The starting design is a 68-residue helical minibinder that lays its second helix across several strands and adjoining loops of elongation factor P from Erythrobacteraceae. All structures and binding outcomes described here come from computation, not measurement.

Target sequence: MRRFFTPALFAALAGFALTPAAAQGRLLLLDQGAYVCALPGDATGAAWIEQEGRDFSITGGSSYRTPRGSGTYLMEGKTVTFTRGPMRGMKMMRLGSGLLQQIEPGGKLGRLRCHRTGPVRD

Starting binder: SKELRKELKRSKKAFKKGKLTKTSLTMEIMMVEAELENGGDDEDDAGYTKKELLEEFLALYRKWKARQ

Co-folded model of the target and the binder:
């Protein structure tokens, strides 16, 4: 018997796959930590130009914090929507662990990209 | 992908000019890692796999760090 799965059909694995819908808030969370954001640079300079006014932290549950205040977000699939606070109305796509890309109004990917740099800081 | 190869070339050029930053390197490395997570290790256009791209960025990171 292979580990914890007895079925060739991996029934336990199917149960794990079903958790997103039933526990969507708990399973659809961004990696906690401090995030910095950058815009692409031009061809003659640095590839990414850090945007210091856009720093934020993912603090716990569906919460975030900025120097200007705190708020909440919701993640549905790969789409993150900031629902309350200073970043309210902003949308981002989760590209990978600790990596987000702006979604502009209208649904196109924007140029702003944010990445997790470390644990939450004050 | 084709965009990531372009960014590798830009990053190498920026390194030679002394303009490459940690933020730029980290951003590109994490993007390749994200594509590996989502697209696996399939061969890409123009002869670079995603793993080869990652190795190139990591090599560039080591060179950049040694110069600091």

At one end of that helix, binder Thr23, Ser24, Met27 and Glu28 gather around target Trp48 and Glu50. Farther along, binder Met30, Met31 and Ala34 cover a nonpolar patch formed by target Leu95 and Leu99, while binder Glu37 and Asn38 hydrogen-bond to the target backbone. Each mutant is made from, and compared with, the best design so far, called the template.

## Mutant 1: position 19

Binder lysine 19, a loop residue that hydrogen-bonds to the backbone of target Thr44 and rests on Gly45, changes to asparagine. The edit is a predicted loser for binding. The mutant cannot be placed reliably on the target, perhaps because asparagine offers too little nonpolar surface to cover the glycine.

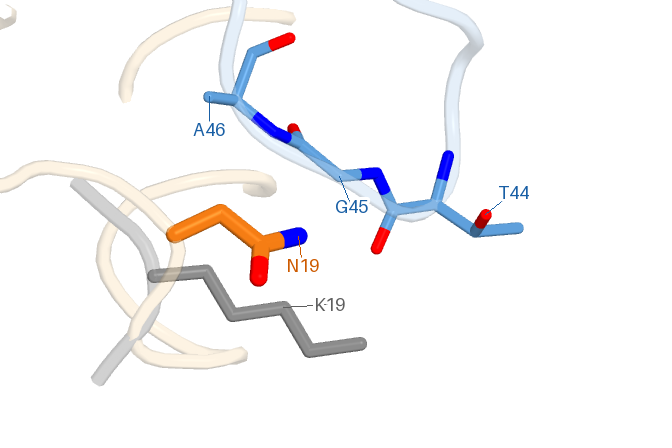
Lysine 19 (gray) to asparagine (orange), overlaid on the template's pose, with target Thr44, Gly45 and Ala46 (blue). Dashes in these pictures mark polar contacts in a single prediction; a bond that most other predictions lack is treated as absent in the text.

## Mutant 2: position 34

Binder alanine 34, which touches target Leu95, changes to phenylalanine. This is computed to be unfavorable for binding. No dependable pose emerges, and the ring may be too large for a space that suits a methyl group.

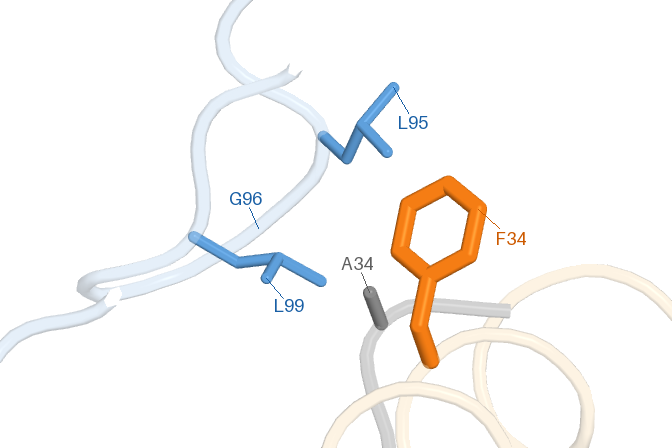
Alanine 34 to phenylalanine, with target Leu95, Gly96 and Leu99.

## Mutant 3: position 24

Binder serine 24, which sits against target Ala47 and Trp48 and hydrogen-bonds to their backbone, changes to tyrosine. Predicted affinity is severely compromised. The binder has no clear placement. Serine's short reach probably allows a close approach to the target backbone that a ring would block.

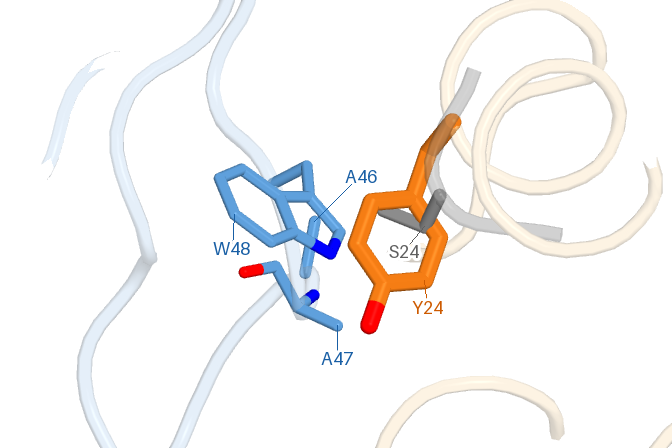
Serine 24 to tyrosine, overlaid on the template's pose, with target Ala47 and Trp48.

## Mutant 4: position 19

Binder lysine 19, in contact with target Thr44 and Gly45, changes to isoleucine. The modelled interaction benefits, and this mutant becomes the template. Isoleucine gives up the hydrogen bond but still covers Gly45, suggesting that nonpolar contact matters more here. Elsewhere, binder Arg10 gains a hydrogen bond to the backbone of target Ala46.

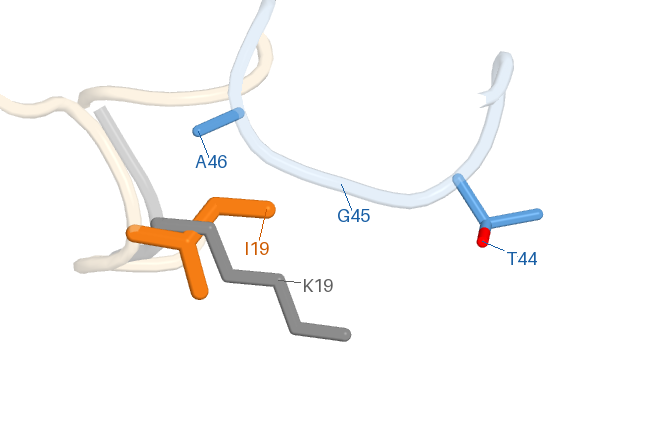
Lysine 19 to isoleucine, with target Thr44, Gly45 and Ala46.

## Mutant 5: position 30

Binder methionine 30, which lies across target Gly98, Leu99 and His115, changes to asparagine. Once the edit is made, the predicted interaction is badly undermined. No reliable pose remains, possibly because this template depends on the packing that the longer side chain supplies.

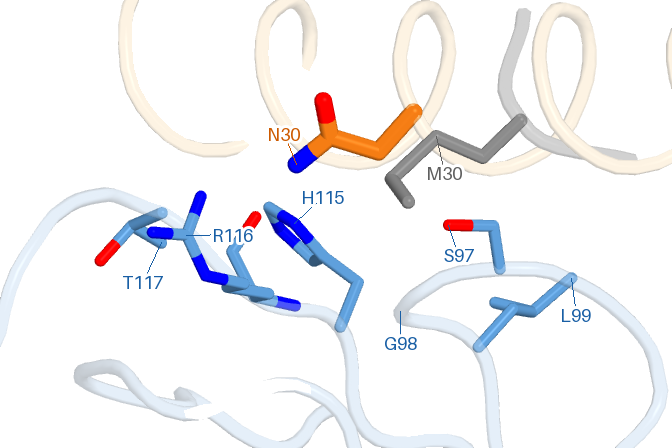
Methionine 30 to asparagine, overlaid on the template's pose, with target Gly98, Leu99 and His115.

## Mutant 6: position 52

Binder glutamate 52, on the third helix and without lasting target contact, changes to glutamine. This leaves the binder's expected hold far looser. Its placement becomes uncertain, and the contacts do not explain why.

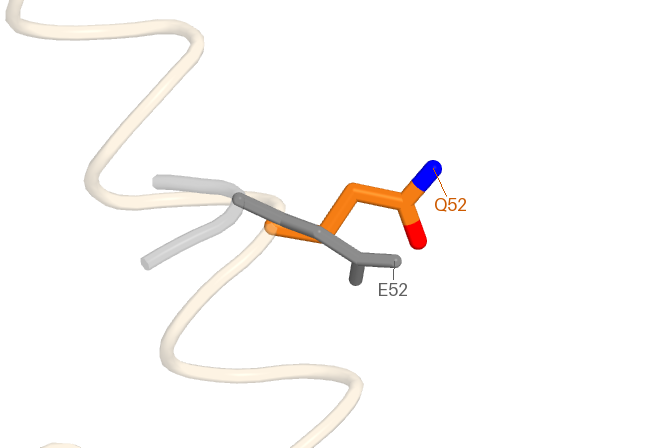
Glutamate 52 to glutamine, overlaid on the template's pose, with no target residue nearby.

## Mutant 7: position 57

Binder phenylalanine 57, another third-helix residue with no regular target partner, changes to tyrosine. The edit is a predicted winner for binding and joins the template. Tyrosine also stays off the target, and binder Arg10 loses its bond to target Ala46. Any benefit from the added hydroxyl is presumably indirect.

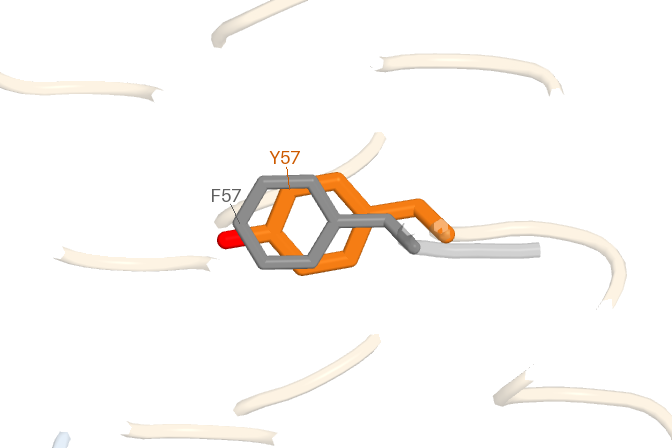
Phenylalanine 57 to tyrosine, with no target residue nearby.

## Mutant 8: position 26

Binder threonine 26, which leans on target His115, changes to histidine. The edit is modelled as unfavorable for binding. Histidine keeps that contact and reaches target Val120, while binder Met31 trades target Leu95 for Arg113. The larger side chain may shift the helix, so that an added contact costs better packing elsewhere.

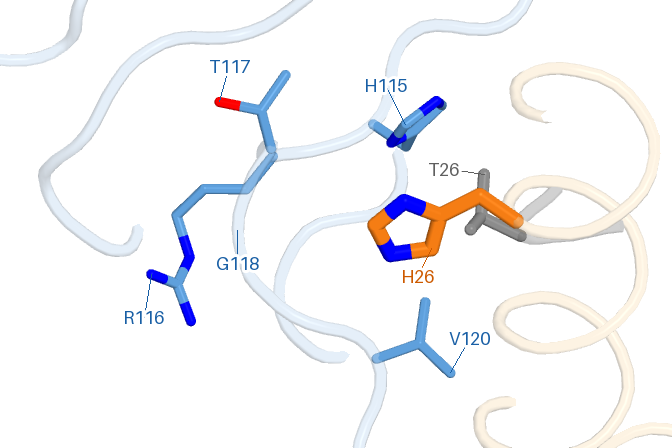
Threonine 26 to histidine, with target His115 and Val120.

## Mutant 9: positions 7 and 30

The binder takes two edits, glutamate 7 to methionine and methionine 30 to asparagine. The glutamate, on the first helix, only grazes target Ala47, whereas the old methionine covers target Gly98, Leu99 and His115. Predicted affinity is improved, and both edits enter the template.

Binder Asn30 hydrogen-bonds to target His115, while Met7 finds no lasting target partner. Binder Ser24, Glu28 and Met31 gain packing against target Trp48, although the Glu28 hydrogen bond to it disappears, as do contacts with target Arg94 and Leu95. Asn30 fares badly in mutant 5, so its value seems to depend on context, perhaps Met7 or Tyr57. Neither edit can take the credit alone.

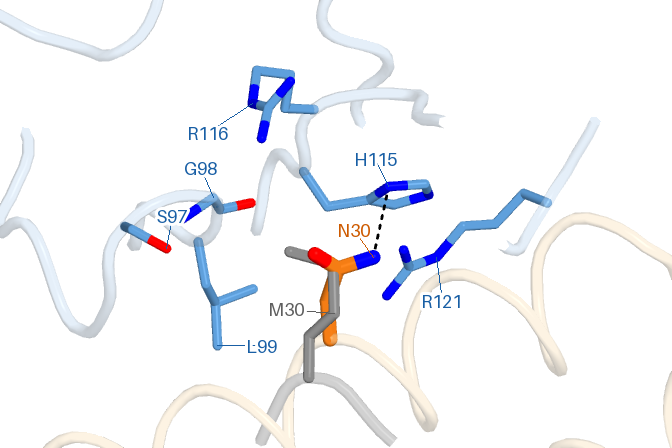
Methionine 30 to asparagine, with target Gly98, Leu99 and His115.

## Mutant 10: position 52

Binder glutamate 52, still clear of the target, changes to glutamine in the new template. The computed interaction is essentially unaffected, and the edit is not kept. Glutamine makes no stable target contact, though binder Arg10 gains a bond to the backbone of target Asp42. The contrast with mutant 6 suggests a more tolerant template.

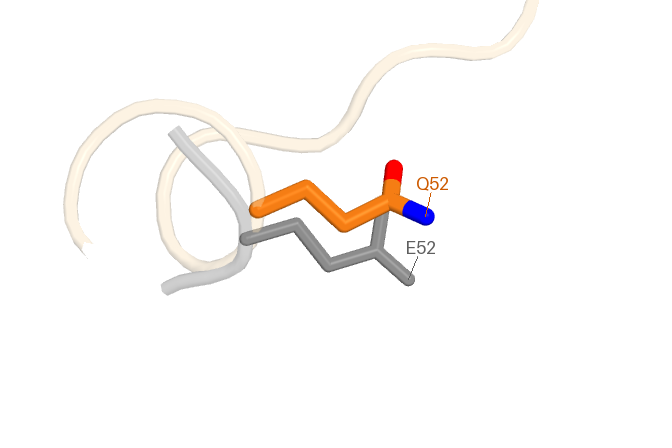
Glutamate 52 to glutamine, with no target residue nearby.

## Mutant 11: position 55

Binder glutamate 55, on the third helix and off the interface, changes to lysine. With this edit the predicted interaction is strengthened, and the mutant becomes the template. Lysine also stays off the target, but binder Thr23 now rests against target Trp48. The charge reversal may act through overall electrostatics or the arrangement of the helices.

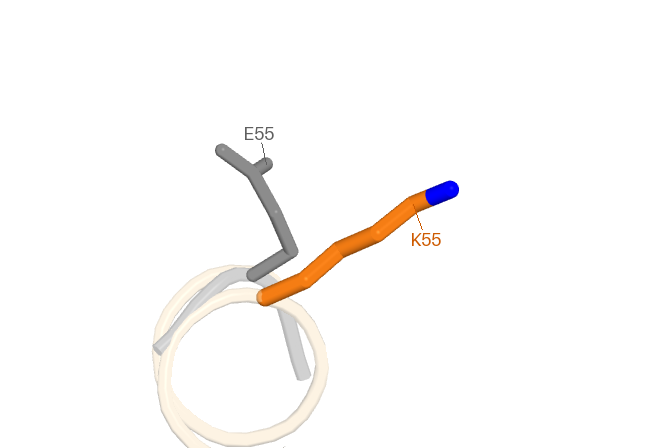
Glutamate 55 to lysine, with no target residue nearby.

## Mutant 12: position 58

Binder leucine 58, which brushes target Val120 and Arg121, changes to histidine. The modelled hold stays about as it was, and the template stands. Histidine has no persistent target contact, and the salt bridge from binder Glu33 to target Arg121 is lost, suggesting that this bridge is dispensable here.

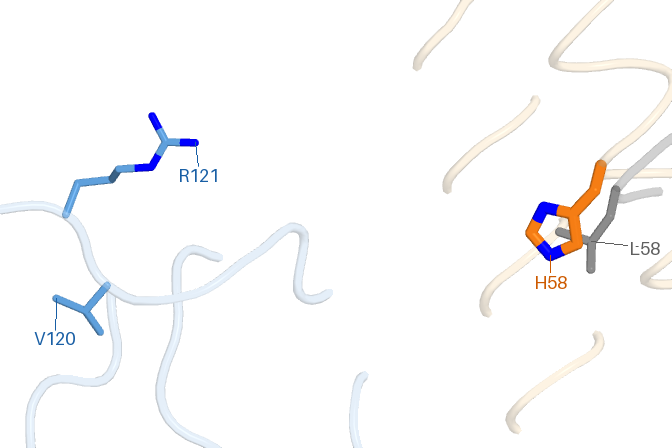
Leucine 58 to histidine, with target Val120 and Arg121.

## Mutant 13: positions 19 and 33

Binder isoleucine 19, on target Gly45, reverts to lysine, and glutamate 33, paired with target Arg121, changes to lysine. The pair is a predicted loser for binding. Binder Lys19 only skims target Thr44, Lys33 has no partner, and some packing on target Ala38, Trp48 and Leu99 is lost. The reversion undoes an earlier gain, and charge repulsion from the arginine may add to the cost.

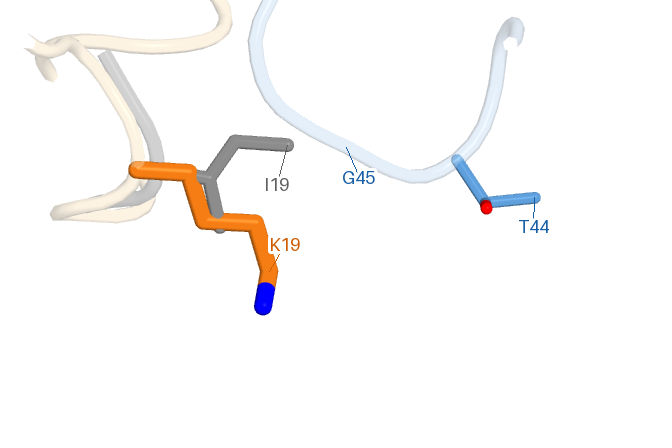
Isoleucine 19 to lysine, with target Thr44 and Gly45.

## Mutant 14: positions 24 and 37

Binder serine 24, bonded to the backbone of target Ala47 and Trp48, changes to methionine, and glutamate 37, bonded to target Ser97, changes to histidine. The combination is computed to be highly unfavorable for binding. No convincing pose is found. Hydrogen bonds at both ends of the helix are probably disrupted, though the two effects cannot be separated.

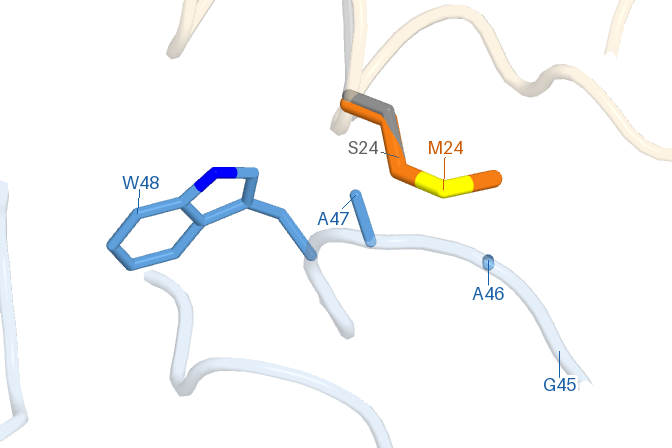
Serine 24 to methionine, overlaid on the template's pose, with target Ala47 and Trp48.

## Mutant 15: position 23

Binder threonine 23, which nestles against target Trp48 and hydrogen-bonds to Glu50, changes to histidine. Expected affinity is greatly compromised. The binder has no settled position, plausibly because an imidazole ring cannot reproduce threonine's compact pairing of a hydroxyl for bonding and a methyl for packing.

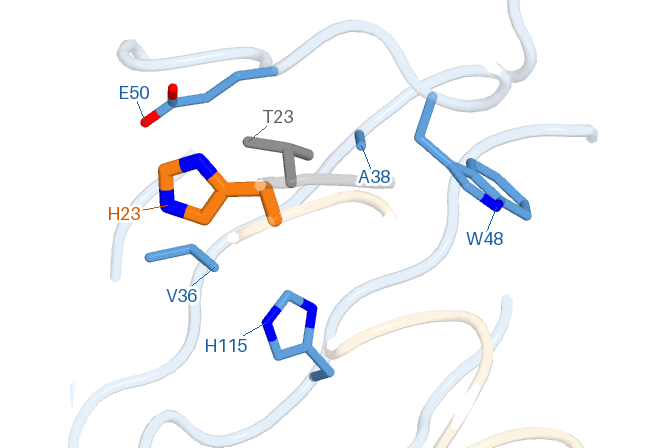
Threonine 23 to histidine, overlaid on the template's pose, with target Trp48 and Glu50.

## Mutant 16: positions 33 and 37

Binder glutamate 33, bridged to target Arg121, changes to glutamine, and glutamate 37, bonded to the backbone and side chain of target Ser97, changes to aspartate. The predicted interaction suffers heavily. Gln33 loses the bridge, Asp37 scarcely reaches the serine, and packing thins on target Ala38, Trp48 and Leu99. Since mutant 12 tolerates losing the bridge, the shorter acid is the likelier cause, although it is not tested alone.

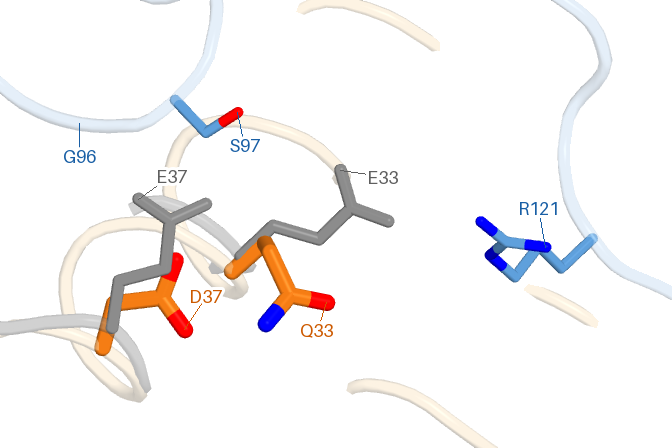
Glutamate 37 to aspartate and glutamate 33 to glutamine, with target Ser97 and Arg121.

## Mutant 17: position 24

Binder serine 24, tucked against the backbone of target Ala47 and Trp48, changes to phenylalanine. This leaves the computed hold much looser. As with tyrosine and methionine, no trustworthy pose results, which points to a site with little room and a use for serine's hydroxyl.

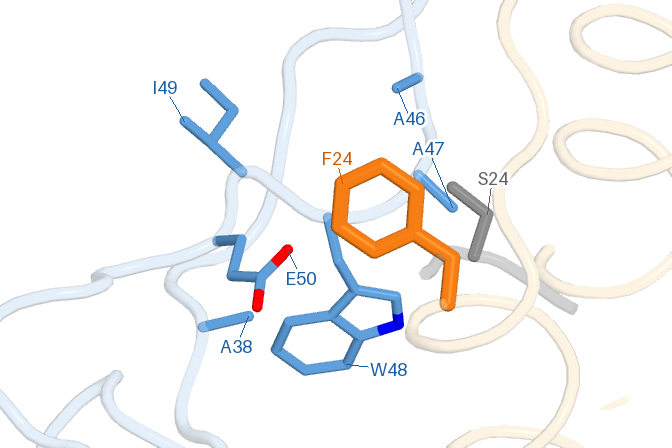
Serine 24 to phenylalanine, overlaid on the template's pose, with target Ala47 and Trp48.

## Mutant 18: positions 19 and 30

Binder isoleucine 19, on target Gly45, changes to lysine, and asparagine 30, bonded to target His115, changes to histidine. The pair is a predicted loser for binding. Binder His30 keeps that bond, adds one to the backbone of target Arg116, and touches Gly98 and Leu99. However, Lys19 disengages, and binder Glu28, Met31 and Glu33 lose contacts with target Trp48, Leu99 and Arg121, respectively. These losses may outweigh the gains, but the blame cannot be assigned to histidine.

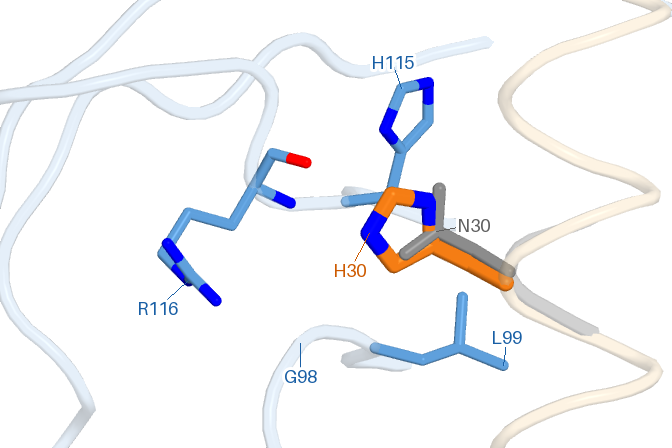
Asparagine 30 to histidine, with target Gly98, Leu99, His115 and Arg116.

## The resulting design

The best design is mutant 11, which is predicted to bind far better than the start. It carries glutamate 7 to methionine, lysine 19 to isoleucine, methionine 30 to asparagine, glutamate 55 to lysine and phenylalanine 57 to tyrosine.

Final binder: SKELRKMLKRSKKAFKKGILTKTSLTMEINMVEAELENGGDDEDDAGYTKKELLKEYLALYRKWKARQ

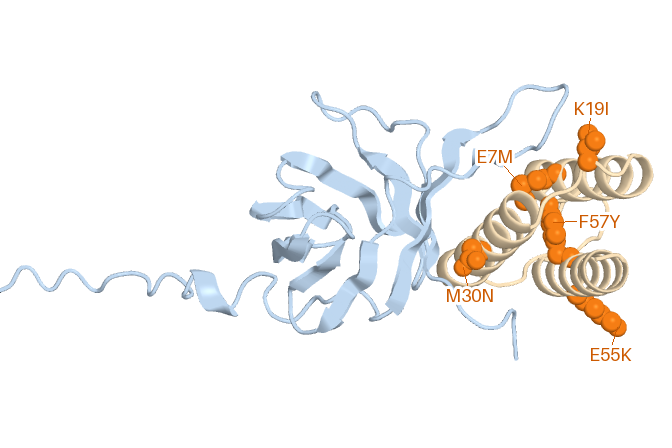
The final complex, with the target pale blue, the binder pale orange and side chains that differ from the start as orange spheres.

The predictions favor a binder helix with closely fitted polar side chains at both ends. At one end, small hydroxyl-bearing Thr23 and Ser24 engage target Glu50 and the backbone of Ala47 and Trp48. At the other, binder Glu37 appears to need its full length to reach target Ser97. Between them, nonpolar binder Met27, Met31 and Ala34 cover target Trp48 and Leu99, while compact, polar Thr26 and Asn30 hydrogen-bond to target His115. Asn30 is favored only in designs that also carry Met7 and Tyr57.

Outside this helix, the predictions favor nonpolar Ile19 over target Gly45, along with binder Lys55 and Tyr57, whose benefits the contacts do not explain. They argue against bulky replacements at binder positions 23, 24, 26 and 34, against asparagine or lysine at 19, and, less conclusively, against replacing the glutamate at 37.